# Side-chain swaps in a nanobody against a RelE/ParE family toxin

The target was a type II toxin-antitoxin system RelE/ParE family toxin from Lachnospiraceae.

Target sequence: MFGGNAALATSLFARINAMQQASVIKDIVMMPTFHFHKLSGNMDGFFAIDVKTRRDLWRIIIQPLDENEEPYDPCNIDEIAGVVRIVEVKEVSKHYE

Starting nanobody, numbered sequentially along the chain: EVQLVESGGGVVQPGGSLRLSCAASGFTFSKIGMSWVRQAPGKGPEWVSSINSNGDDTNYADSVKGRFTISRDNSKNTLYLQMNSLRPEDTALYYCARDFWGSKTTIKLNGFDHSSQGTLVTVSS

Structure prediction before any mutation:
Amino acid sequence: MFGGNAALATSLFARINAMQQASVIKDIVMMPTFHFHKLSGNMDGFFAIDVKTRRDLWRIIIQPLDENEEPYDPCNIDEIAGVVRIVEVKEVSKHYE
Amino acid sequence: EVQLVESGGGVVQPGGSLRLSCAASGFTFSKIGMSWVRQAPGKGPEWVSSINSNGDDTNYADSVKGRFTISRDNSKNTLYLQMNSLRPEDTALYYCARDFWGSKTTIKLNGFDHSSQGTLVTVSS
């Protein structure tokens, strides 16, 4: 995990824990240190948050799910943020941009 | 429902040993990497160790390398942490967590995805 980088690993688990305690995805969207943002292109409907800092380039990739655990299509985060209670963590990956 | 139940904590003198267990249910344990995380009084969580789904790739925080050994028994849905040469600074609440690295995992917000309260390790003379 992160090549043994304890600070990144600790931050990942802290962020996952914070997400598990959020009431709805809007709570995650509003956390400034997470830098929640929409992905585009072939990742439309997916979102990223920083594992630790923006400069570390590590991201948690998530997808909002409805109550049937299905993706929203279309996925308009502004319309659904107040009601989404399920997310899928698709991957944790290093982002080049 | 995902449940993780930790046990094996206690009070031990410096230099002593403890073996922690984490019993898992509610997900396919053999497909998921696992981690141990600890939280000392008044501090945030600190990652301790991770193990991949089949048990052949392990990682440790520098503070525990050479003293702690993570292992798993997929036939018993159980994760372990062998802690040797314990120090007062290892005093913490220890809990196991699913590893979200490299695997898709569904999280329910404001839901109890992790039902354990951890197991307390106290290292004091």

All structures and binding outcomes described here were computed, and none was measured.

Trial 1. The swap D113T replaced a binder aspartate that lay against target Q20 and hydrogen-bonded to it. The predicted effect was negative, and D113 stayed. The variant could not be placed reliably on the target, so loss of that bond was only a possible cause.

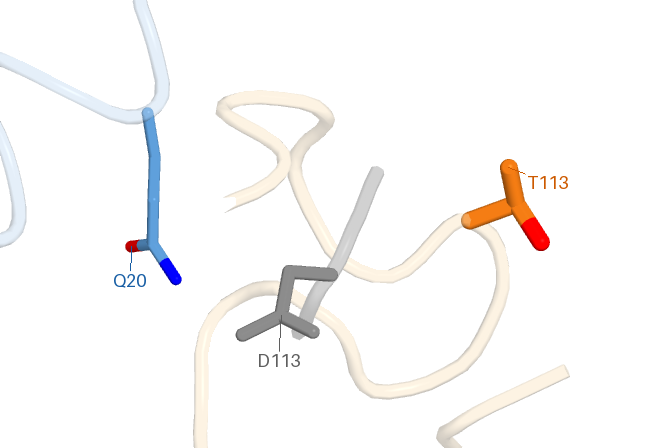
D113T overlaid on the earlier pose near target Q20, with the old side chain gray, the new one orange and the target blue. These views use one predicted model apiece and draw its polar contacts as dashes; the text follows the consensus of the predictions, so the two can differ.

Trial 2. I107M and F112D were made together. Binder I107 had touched target I16, Q20 and V89 and paired backbones with V87, while F112 had no lasting contact. The pair was predicted to improve binding, and both swaps were kept. M107 retained the backbone bond and touched target I16, M19, Q20 and V87; D112 had no stable partner. Neither swap could be credited alone.

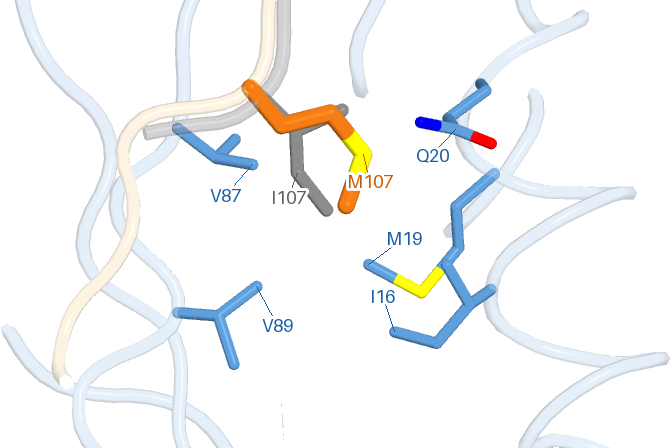
I107M with target I16, M19, Q20, V87 and V89.

Trial 3. F100P removed a binder ring that rested on target I16 and V89. Predicted binding was essentially unchanged, and F100 stayed. Proline touched target L12 and V92 instead, suggesting that the aromatic ring was dispensable.

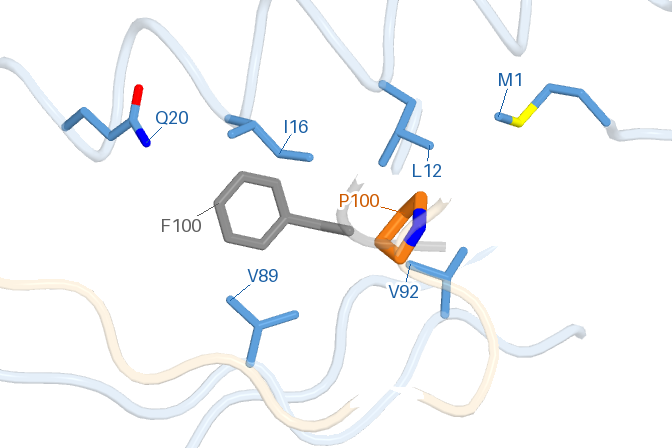
F100P with target M1, L12, I16, Q20, V89 and V92.

Trial 4. L109Y replaced a binder leucine that sat among target V24, I25, I28 and R85 and paired backbones with R85. The swap was predicted to impair binding severely and was dropped. No reliable structure emerged, though tyrosine may have been too large or polar for this mostly aliphatic patch.

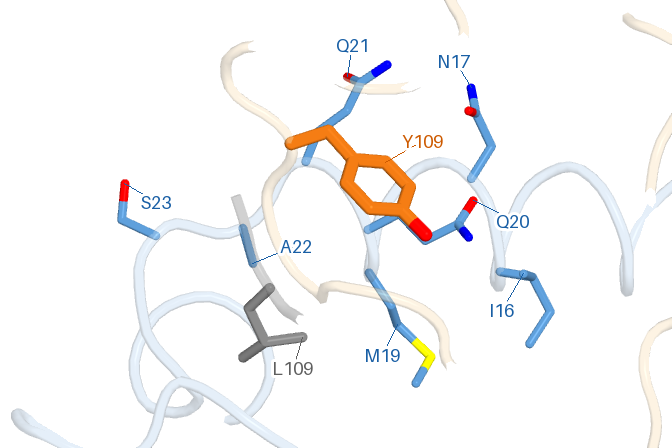
L109Y overlaid on the earlier pose, with target I16, N17 and M19 through S23.

Trial 5. G111L added a side chain where the binder had only grazed target Q20. The predicted effect was strongly positive, and this became the best design so far. The pose shifted, and L111 took over the former place of binder L109 at target V24, I25, I28 and R85, backbone bond included. Binder T106 gained target E88 and K90, while the backbone bond to target V89 passed from binder T105 to M107. The new leucine apparently let the loop slide by two residues into a better fit along the target's strand.

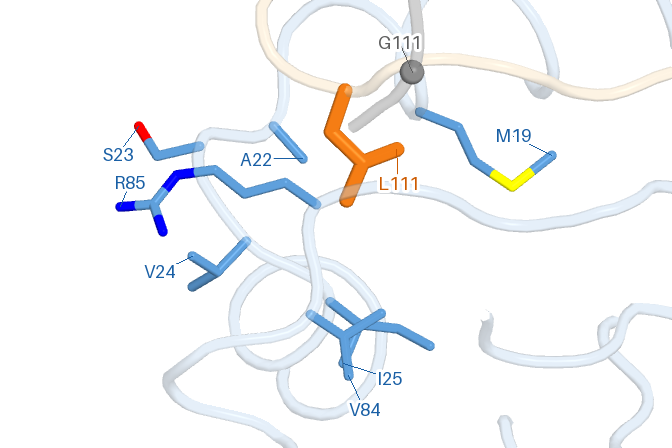
G111L with target M19, V24, I25 and R85 among the residues drawn, the old binder overlaid on the new pose.

Trial 6. M107Y changed a binder residue whose only contact was now the backbone bond to target V89. It was predicted to improve binding and was carried forward. Tyrosine kept the bond and also lay against V89, its broad ring probably covering nonpolar surface that methionine had missed.

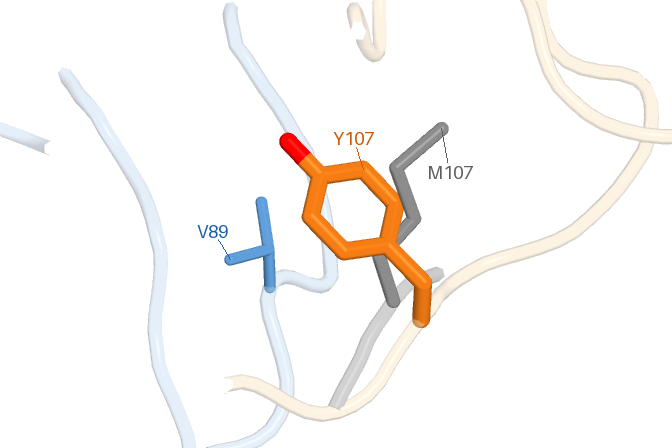
M107Y with target V89.

Trial 7. Binder F100, by now touching target V89, K90, E91 and V92, underwent the swap F100L. The predicted effect was positive, and leucine was kept. It retained all of those partners except V92. A smaller nonpolar group may have fitted more easily, but the contacts did not explain the gain.

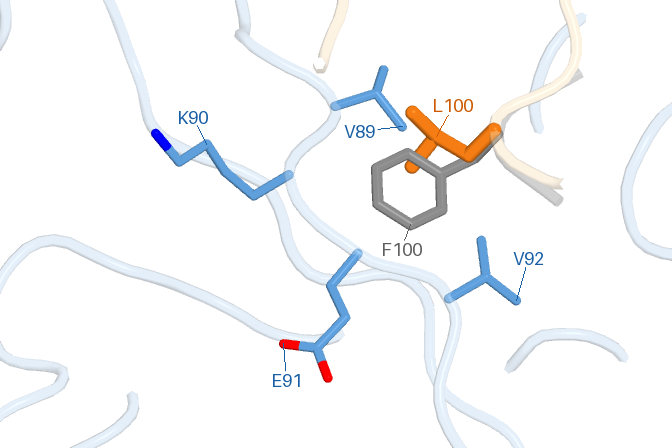
F100L with target V89, K90, E91 and V92.

Trial 8. L100F and Y107V altered the binder leucine lying on target V89, K90 and E91 and the tyrosine lying on V89. Together they were predicted to impair binding greatly, and neither was kept. F100 touched target I16 and V89, while V107 held only the backbone bond. Undoing the previous swap probably accounted for some of the loss, and removing the tyrosine ring may have added to it.

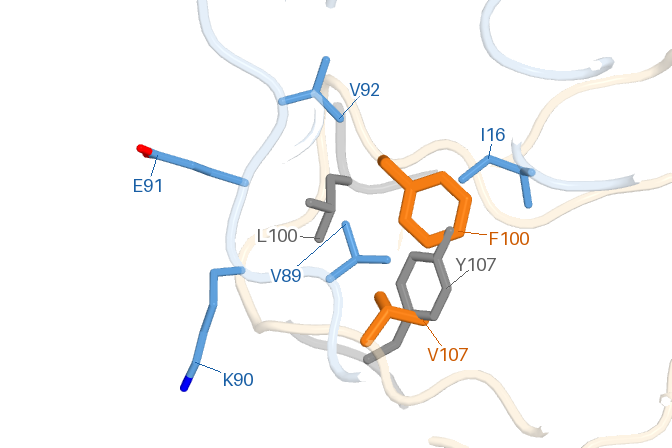
L100F and Y107V with target I16 and V89 through V92.

Trial 9. W101Q exchanged a binder tryptophan in contact with target M1 for a smaller, polar residue. With a strongly negative predicted effect, it was discarded. Glutamine touched target F2 and W58 and hydrogen-bonded to the F2 backbone, but binder L100 lost target V89 and E91. The bulky indole may have helped position the neighboring loop residues.

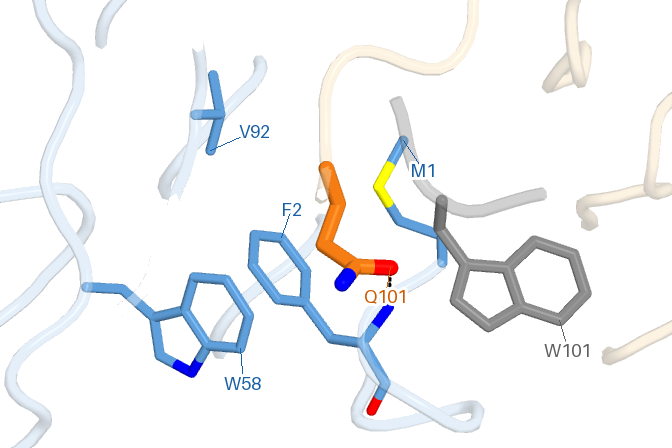
W101Q with target M1, F2, W58 and V92, the old binder overlaid on the new pose.

Trial 10. R98Y was combined with Y107V. Binder R98 had only brushed target F13, whereas Y107 had both rested on target V89 and bonded to its backbone. The predicted effect was strongly negative, leaving the best design so far unchanged. Y98 scarcely reached target Q20, and V107 again kept just the backbone bond. The missing ring at 107 was a plausible cause, although valine was not tested alone.

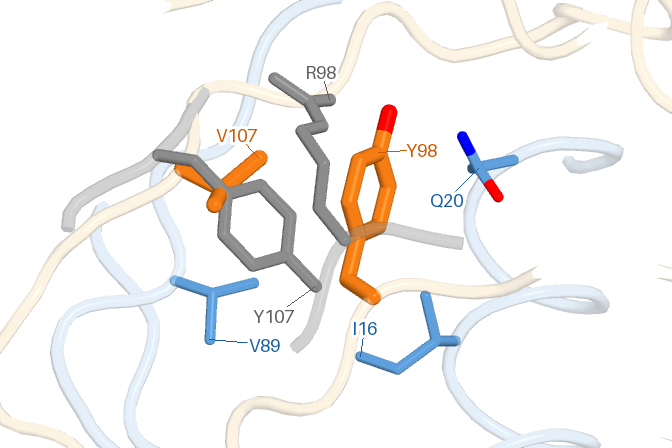
R98Y and Y107V with target I16, Q20 and V89.

Trial 11. Y107L, made alone, put an aliphatic group in place of the binder ring on target V89. It was predicted to impair binding sharply and was dropped. Leucine preserved the backbone bond but not the packing, and binder L100 also lost V89. Hydrophobicity evidently did not substitute for tyrosine's shape and reach.

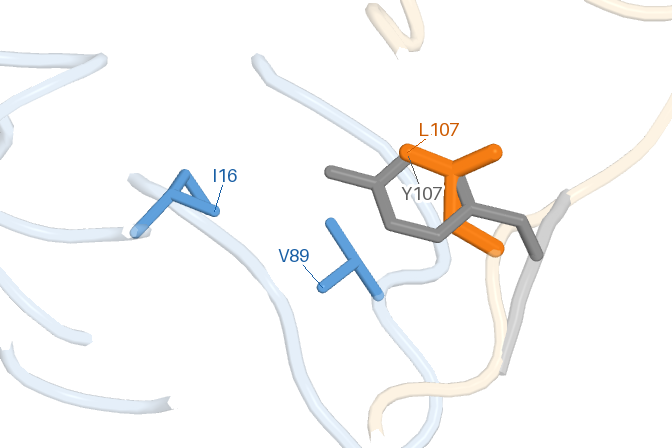
Y107L with target I16 and V89.

Trial 12. S35Y enlarged a small binder residue that abutted target F13. The predicted effect was negative by a wide margin, so serine stayed. Tyrosine reached target F2 and A9 and hydrogen-bonded to the A9 backbone, but binder W47 lost target A9 and F13, and binder P45 lost target A14. The added bulk probably displaced the target's helix from its seat on the nanobody framework.

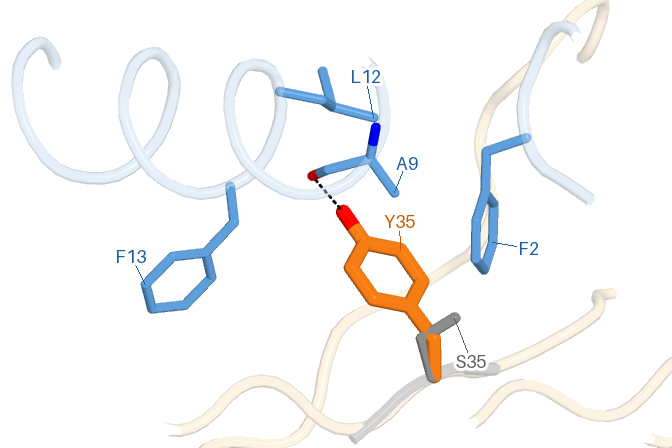
S35Y with target F2, A9, L12 and F13, the old binder overlaid on the new pose.

Trial 13. Y107Q replaced the binder tyrosine on target V89 with a flexible amide. The swap was predicted to impair binding heavily and was not kept. Like methionine, valine and leucine in this pose, glutamine made the backbone bond without packing on V89, again pointing to the ring as the useful feature.

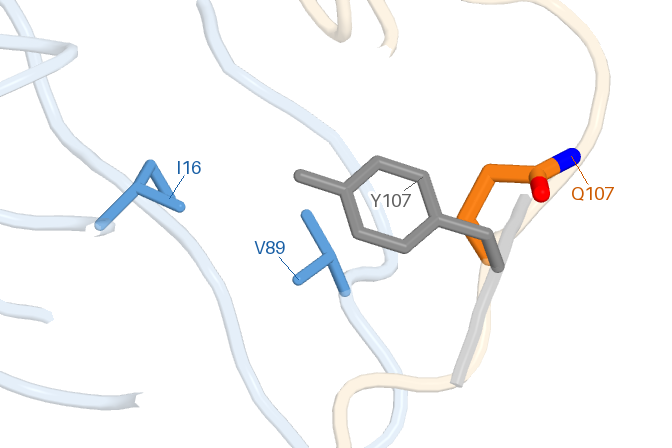
Y107Q with target I16 and V89.

Trial 14. T106H changed a binder threonine that hydrogen-bonded to target E88 and touched E88, V89 and K90. A large negative effect was predicted, and threonine remained. Histidine made only a backbone bond with V89. Its larger ring probably could not occupy the spot from which the threonine hydroxyl met the carboxylate.

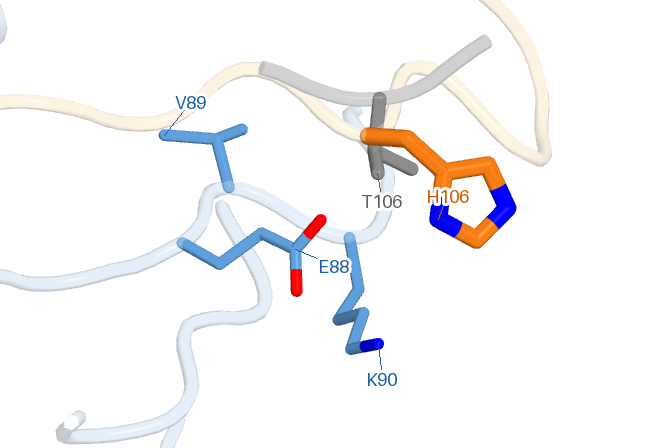
T106H with target E88, V89 and K90.

Trial 15. R98K and L111R were made together. Binder R98 had marginal contact with target F13, while L111 nestled among target M19, V24, I25, I28 and R85 and paired backbones with R85. The pair was predicted to impair binding severely and was discarded. The pose shifted, leaving K98 without a steady partner and R111 just skimming target Q20. Placing a charge in the nonpolar patch was the likelier cause, though the swaps were not separated.

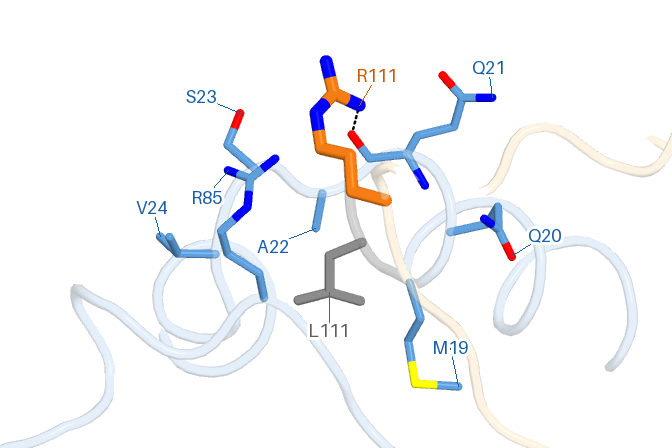
L111R with target M19 through V24 and R85.

Trial 16. T106V substituted a methyl group for the hydroxyl of the binder threonine that bonded to target E88 and touched E88, V89 and K90. The predicted effect was strongly negative, and the swap was dropped. Valine still touched E88 and K90 but made no hydrogen bond. Since the two side chains are nearly the same shape, the hydroxyl was probably what mattered.

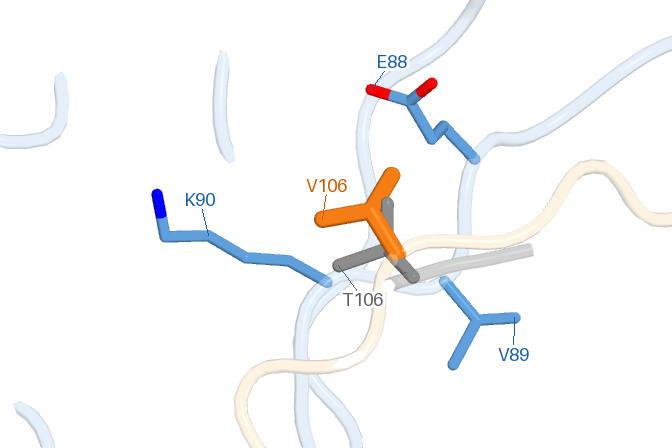
T106V with target E88, V89 and K90.

The best design overall came from trial 7 and differed from the start by F100L, I107Y, G111L and F112D. It was predicted to bind far better than the start, with a confidently modelled interface.

Final sequence: EVQLVESGGGVVQPGGSLRLSCAASGFTFSKIGMSWVRQAPGKGPEWVSSINSNGDDTNYADSVKGRFTISRDNSKNTLYLQMNSLRPEDTALYYCARDLWGSKTTYKLNLDDHSSQGTLVTVSS

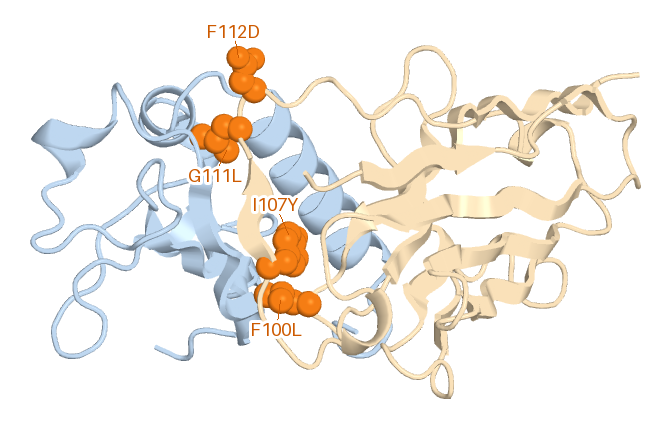
The final complex, with the target pale blue, the binder pale orange and the side chains that differ from the start as orange spheres.

The predictions favored a binder loop running along the target's strand, with the backbones of binder 107, 109 and 111 bonded to target V89, V87 and R85, respectively. They favored leucine at binder 111 for the nonpolar patch around target V24, I25 and I28, tyrosine at 107 to cover target V89, and threonine at 106 to offer target E88 a hydroxyl. Leucine was preferred to phenylalanine at binder 100, and tryptophan to glutamine at 101. Binder L109 and D113, varied only before the loop shifted, were also best left in place. On the framework side, binder S35, V37, W47 and A97 surrounded target F13, and a small residue at 35 appeared to preserve that fit. The predictions argued against bulk at 35, loss of the ring at 107 or the hydroxyl at 106, and probably charge at 111.